# Side-chain changes in a nanobody against ribosomal protein bS6

The site on bacterial small ribosomal subunit protein bS6 poses a problem of mixed chemistry. Its strands display aliphatic and aromatic side chains among polar and charged ones, beside a glutamate-rich helical region. A binder must cover the nonpolar surface without leaving buried polar groups unpaired.

Target sequence: MRRYETIYIANPNLDDEALKEVVAKFSDLIKKQKGSIIKIDEWGKRKMAYEVKRFDKGHYVLLDFCGLPEMVTELERNLKLDDRILKYSTVKIDEDVDPAELIVEEEKTEDSKENQVEEKQIESAEEA

Starting nanobody: QVQLQESGGGLVQAGGSLRLSCTVSGRLDVISAIGWFRQAAGKGREFVAAMYWYGTTAYHTDSVKGRFTISKDSAKNTMYLQMNSLKPEDTAVYYCAHMNGLGYRPRPEDADNWGQGTQVTVSS

Predicted starting complex, target first:
Amino acid sequence: MRRYETIYIANPNLDDEALKEVVAKFSDLIKKQKGSIIKIDEWGKRKMAYEVKRFDKGHYVLLDFCGLPEMVTELERNLKLDDRILKYSTVKIDEDVDPAELIVEEEKTEDSKENQVEEKQIESAEEA
Amino acid sequence: QVQLQESGGGLVQAGGSLRLSCTVSGRLDVISAIGWFRQAAGKGREFVAAMYWYGTTAYHTDSVKGRFTISKDSAKNTMYLQMNSLKPEDTAVYYCAHMNGLGYRPRPEDADNWGQGTQVTVSS
Repeated sequence: MRRYETIYIANPNLDDEALKEVVAKFSDLIKKQKGSIIKIDEWGKRKMAYEVKRFDKGHYVLLDFCGLPEMVTELERNLKLDDRILKYSTVKIDEDVDPAELIVEEEKTEDSKENQVEEKQIESAEEA
Repeated sequence: QVQLQESGGGLVQAGGSLRLSCTVSGRLDVISAIGWFRQAAGKGREFVAAMYWYGTTAYHTDSVKGRFTISKDSAKNTMYLQMNSLKPEDTAVYYCAHMNGLGYRPRPEDADNWGQGTQVTVSS
């Protein structure tokens, strides 16, 4: 499997319930395509460097996941077609990874942290 | 093409502090991350800290957690590395790097562009 990161930016006017539906849609799409989600990180509503589709803000979501290149093609097709999505970008992070090892490594890092200050500085609307 | 320029290195006594700056120019993607690597004499480059340019998620290698803090000033297009409680083993050339995406532990080969480096020397 290959490791990918996708950032997508959702319409800033979505309420919390609608944003939950967006996040669920794309996480479920990855699972249905037999991918593995490592992390979903919601960065919150942020200003963009320039306007996209007449908005200067959007809800930023990072998807960290593993899958096949064909799954990324399908994910991006669905992102492009969804009117709630302003912009997205995907990069390949690594090849020949084991998703189970990556999930365990992320959990160990969380368990070994000494304080919460850096997570607060990162500023997430949800748990960081 | 992203361009990177470091500053702020120098000589400092153990226990002291320095702040490195990395000025970023050129075209950044929404997934771009900027980070710091360091290279001690006779060794390879190792990851220190990185942050997504458009986000707040940051990662620090274990040996610097609690002592180094990465931050950014978007208005000045600058990424900072605040280094506190410096030790002689922190002595290295520090490089600013651009990456597409971040992951948990970036490797030098994940960077697609580098600054020229700035020397940090910590005396005992």

Residues are numbered sequentially along each chain, not by an antibody scheme. All structures and outcomes here come from computational prediction, and none has been measured in the laboratory. Each variant is compared with the working design, the best one up to that point.

## 1. I to W at position 31

With tryptophan at this CDR1 position, the nanobody is expected to be a much weaker binder. The original isoleucine packs against target E5, T6, I7 and V91, whereas the variant has no reliable modelled pose. The indole is probably too bulky for this spot.

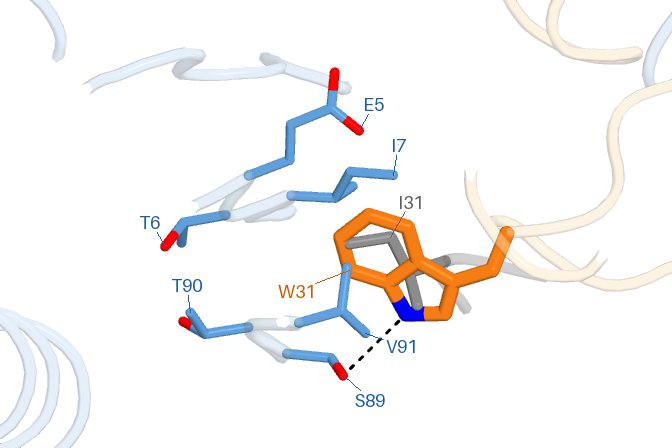
I to W at position 31 near target E5, I7 and V91, with the old side chain gray, the new one orange and target residues blue. In every panel, a dashed line is a polar contact in that particular model; the text follows the consensus of the predictions, so the two can differ.

## 2. A to Y at position 58

This CDR2 change is expected to give a weaker binder. Neither alanine nor tyrosine makes steady contact with the target. The pose shifts, but the contacts do not explain the loss.

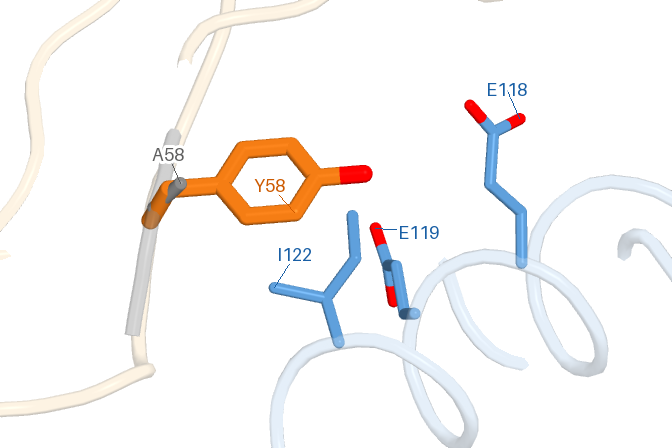
A to Y at position 58, with target E118, E119 and I122.

## 3. T to S at position 56

A weaker binder is expected when this CDR2 threonine loses its methyl group. Threonine grazes target R46, while serine, in a shifted pose, brushes W43, R46 and E110. Such marginal contacts leave the cause unclear.

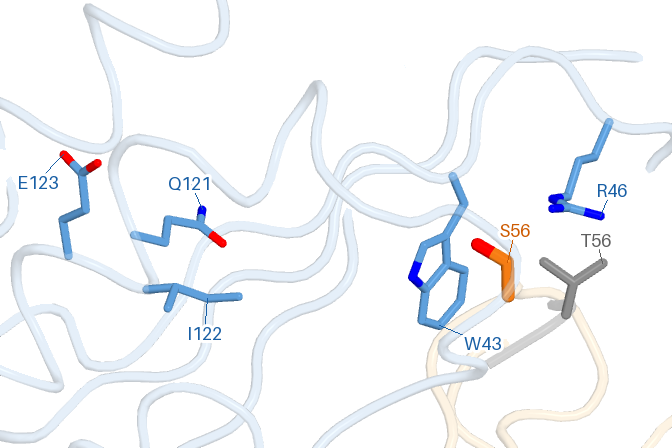
T to S at position 56, with target W43 and R46.

## 4. I to H at position 31

The histidine variant is expected to bind about as well as the working design and is not kept. It retains the isoleucine's packing partners and adds packing and a hydrogen bond to target S89. However, the pose shifts, binder D29 loses its own bond to S89, and the backbone of binder G103 loses its bond to target E5. Gains and losses may cancel.

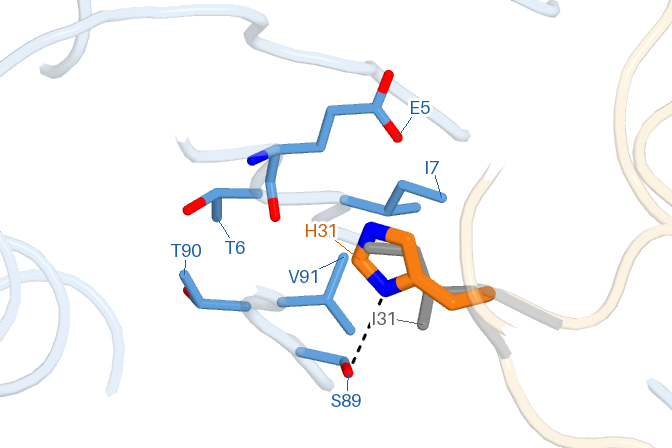
I to H at position 31, with target E5, I7, S89 and V91.

## 5. R to E at position 105

Reversing this CDR3 charge is expected to make a much weaker binder. The arginine has no steady target contact at this stage, yet the glutamate variant cannot be placed with confidence. Repulsion from nearby acidic residues, such as the target's own E105, is a plausible cause.

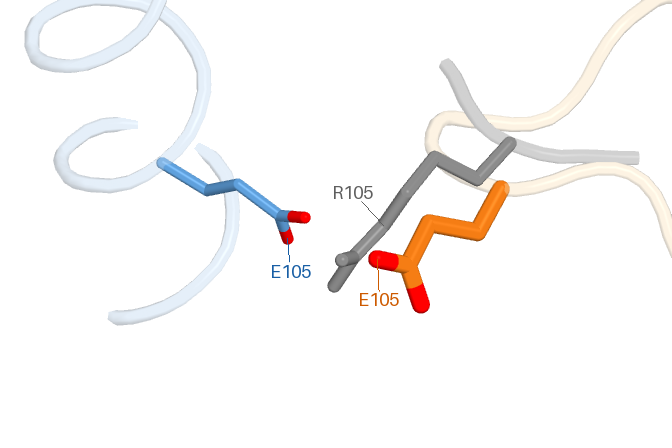
R to E at binder position 105, overlaid on the earlier pose, with target E105.

## 6. Y to H at position 104

Histidine at this CDR3 position is expected to give a stronger binder, and the variant becomes the working design. Tyrosine packs against target R3, L102 and E106. Histidine packs against target R3 and E105 and forms a hydrogen bond to R3. Its smaller ring, whose nitrogens can donate or accept hydrogen bonds, may better suit these charged neighbors.

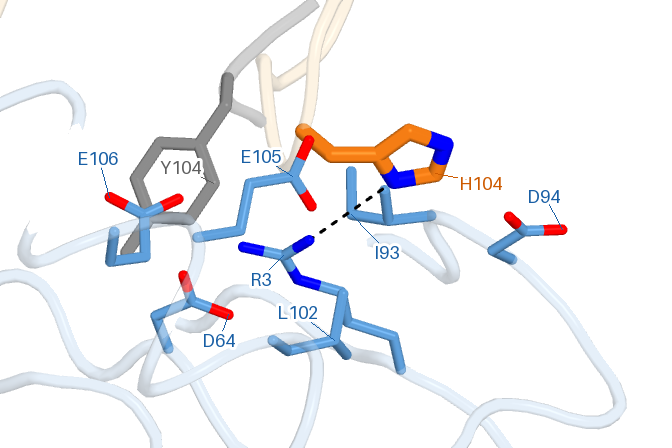
Y to H at position 104, with target R3, L102, E105 and E106.

## 7. Y to D at position 54

The aspartate variant is expected to be a far weaker binder. In the working design, this CDR2 tyrosine only skims target W43, R46, A49 and Y60, but replacing it leaves no dependable pose. A short, charged side chain may be poorly tolerated beside this partly aromatic surface.

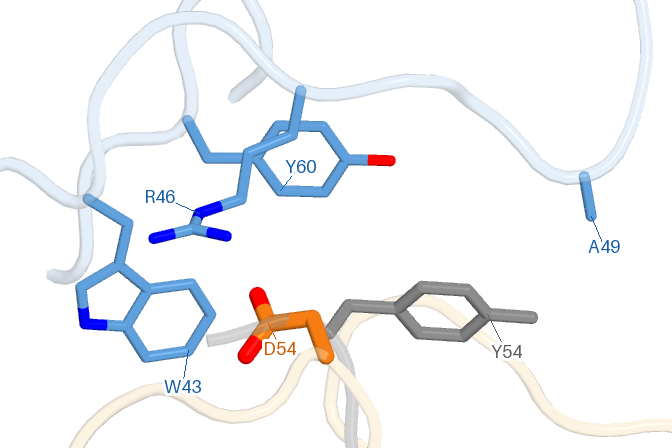
Y to D at position 54, overlaid on the earlier pose, with target W43, R46, A49 and Y60.

## 8. V to L at position 30

A stronger binder is expected from this CDR1 change, which is carried forward alongside H104. Valine packs against target I7 and K87. Leucine keeps these and also reaches I9, Y60, Y88 and S89, so its extra length probably covers the nonpolar patch more fully. As the pose shifts, binder H104 gains a hydrogen bond to target E105, although framework K72 comes near the like charge of target R46.

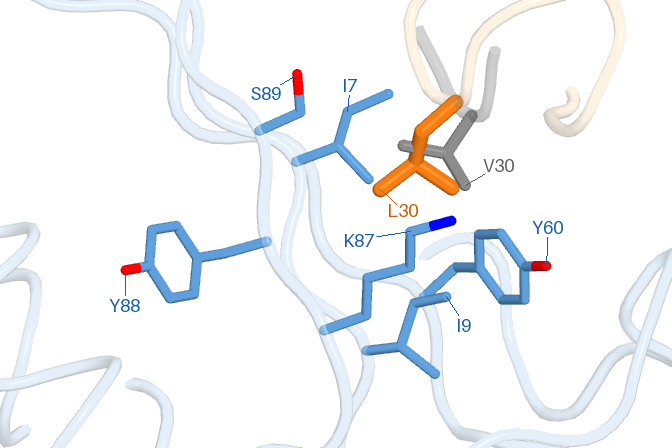
V to L at position 30, with target I7, I9, Y60, K87, Y88 and S89.

## 9. T to V at position 57

Valine here in CDR2 is expected to yield a much weaker binder. Threonine packs against and hydrogen-bonds to target D41 and W43, whereas valine, similar in shape but lacking the hydroxyl, only grazes D41. The shifted pose also loses the hydrogen bond from binder H104 to target R3 and a salt bridge that binder R105 now makes with target E105. Separating binder K72 from target R46 evidently does not compensate.

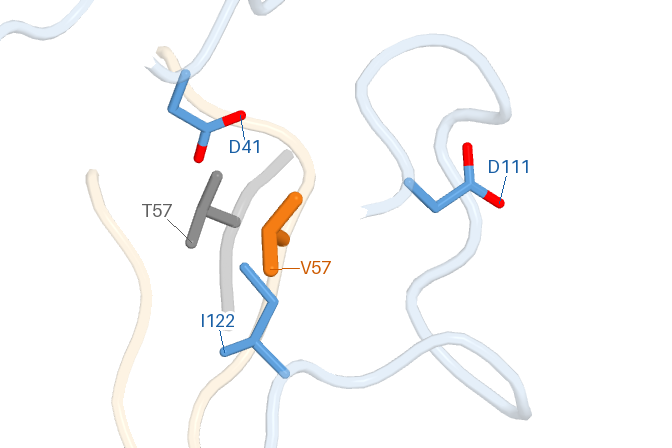
T to V at position 57, with the old binder overlaid on the new pose and target D41, D111 and I122 drawn.

## 10. T to I at position 57

The isoleucine variant is also expected to be a much weaker binder. It packs against target D41 but makes none of the threonine's hydrogen bonds. The pose moves, and binder H104 and R105 lose their polar links to target E105. Together with the valine result, this suggests that the hydroxyl anchors CDR2.

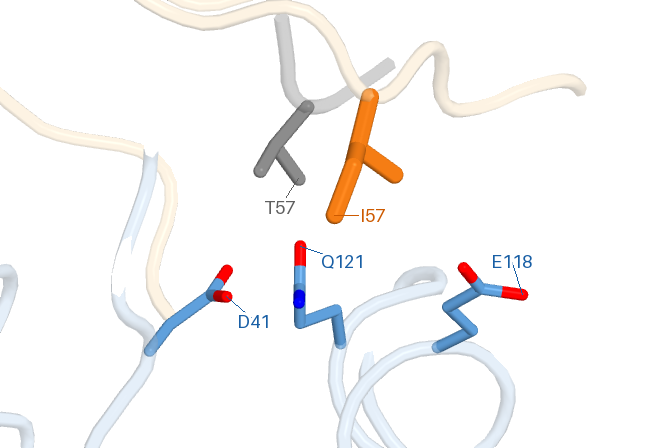
T to I at position 57, with the old binder overlaid on the new pose and target D41, E118 and Q121 drawn.

## 11. I to N at position 31

With asparagine, the nanobody is expected to be a much stronger binder, and N31 joins L30 and H104 in the working design. Isoleucine packs against target E5, I7 and V91. Asparagine gives up E5, keeps the others, and packs against and hydrogen-bonds to S89. In the shifted pose, binder Y52 gains packing on target I7, and binder Y59 and H104 on target T109, while the backbone of binder G103 loses its bond to target E5.

Histidine also bonded to S89, in an earlier design, without a net gain, so that bond alone is unlikely to explain the result. The more compact amide may let the other loops settle closer.

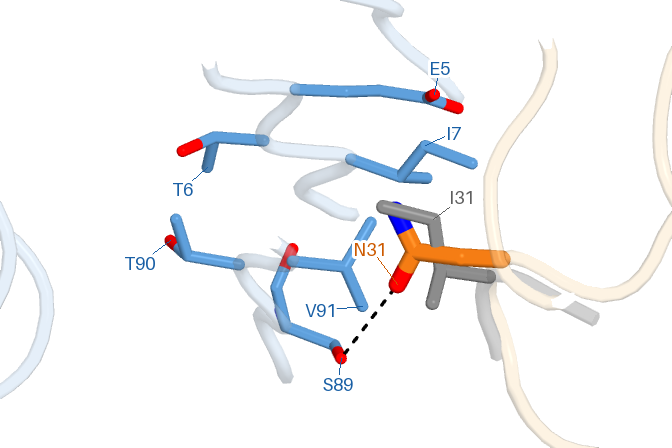
I to N at position 31, with target E5, I7, S89 and V91.

## 12. Y to F at position 54

Predicted binding is essentially unchanged, and tyrosine stays. Either residue forms a backbone hydrogen bond to target R46, which does not involve the phenolic hydroxyl. Given the aspartate result, the ring or its neutrality seems to matter more than that hydroxyl.

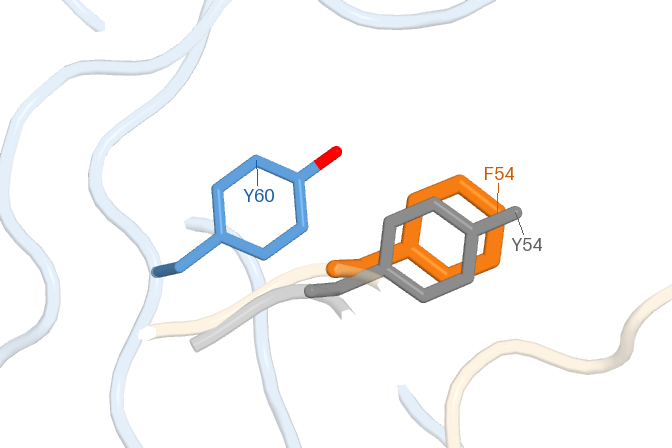
Y to F at position 54, with target Y60.

## 13. G to A at position 55

Adding a methyl group at this CDR2 position is expected to make a far weaker binder. Glycine lightly touches target W43 and R46. Alanine packs against W43, but the pose shifts, and binder N31, Y52 and T57 lose their packing on target S89, I7 and W43, respectively. Even a small side chain appears to displace the loop.

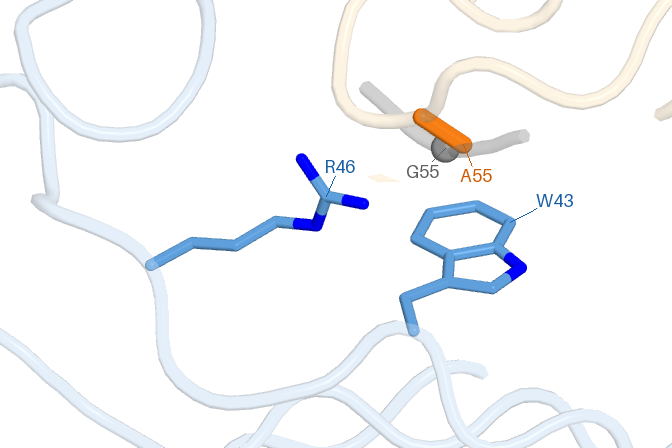
G to A at position 55, with target W43 and R46.

## 14. A to S at position 58

The serine variant is expected to be a comparable binder and is not adopted. Alanine has no steady contact, and serine only brushes target D111 and N115. Binder H60 gains a hydrogen bond to target D111 while binder Y59 loses its packing on target T109, apparently an even trade.

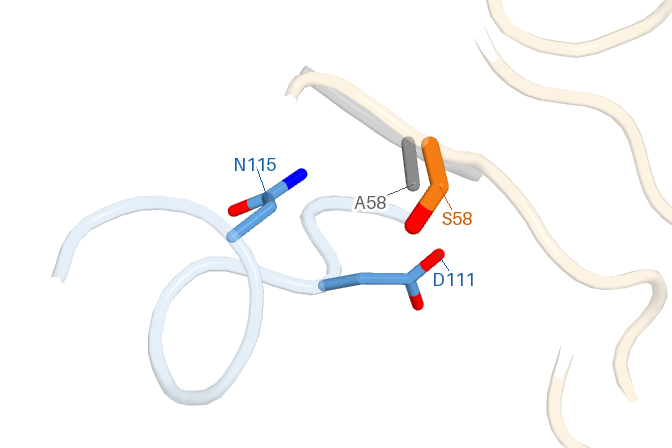
A to S at position 58, with target D111 and N115.

## 15. G to E at position 55

A much weaker binder is expected with glutamate. Glycine sits lightly against target W43 and R46, whereas the variant has no credible pose, despite the opposite charge on R46. As with alanine, the position may lack room for a side chain or need a backbone conformation that favors glycine.

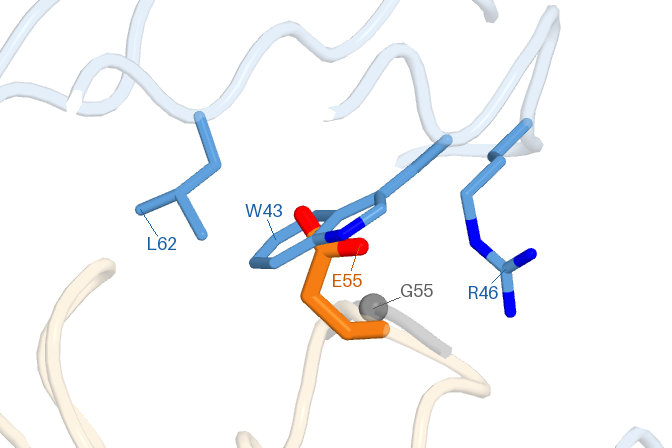
G to E at position 55, overlaid on the earlier pose, with target W43, R46 and L62.

## The resulting design

The best design comes from variant 11 and carries V to L at position 30, I to N at position 31 and Y to H at position 104. It is expected to be a much stronger binder than the starting nanobody, and its interface is predicted with confidence.

Final sequence: QVQLQESGGGLVQAGGSLRLSCTVSGRLDLNSAIGWFRQAAGKGREFVAAMYWYGTTAYHTDSVKGRFTISKDSAKNTMYLQMNSLKPEDTAVYYCAHMNGLGHRPRPEDADNWGQGTQVTVSS

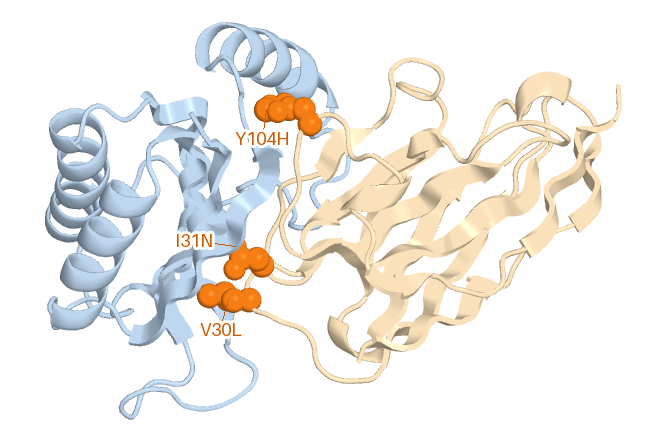
The final complex, with the target pale blue, the binder pale orange and side chains that differ from the start as orange spheres.

## What the target wants from a binder

In CDR1, the predictions favor leucine at position 30, covering target I7, Y60 and Y88, and a compact polar residue at 31, bonded to target S89. In CDR2, they favor an aromatic ring at 54, glycine at 55 and a hydroxyl at 57 for target D41 and W43, with threonine preferred to serine at 56. Binder Y52 bonds to target E5 and packs on I7, W43 and L62, and binder Y59 bonds to target K39, though neither was varied.

In CDR3, the predictions favor histidine at 104, bonded to target R3, and arginine at 105, paired with target E105. The untested binder residues L102 and R107 add a backbone hydrogen bond to target E5 and a salt bridge to target D94, respectively. The predictions disfavor large aromatics at binder positions 31 and 58, acidic residues at 54 and 105, purely nonpolar side chains at 57, and replacing the glycine at 55.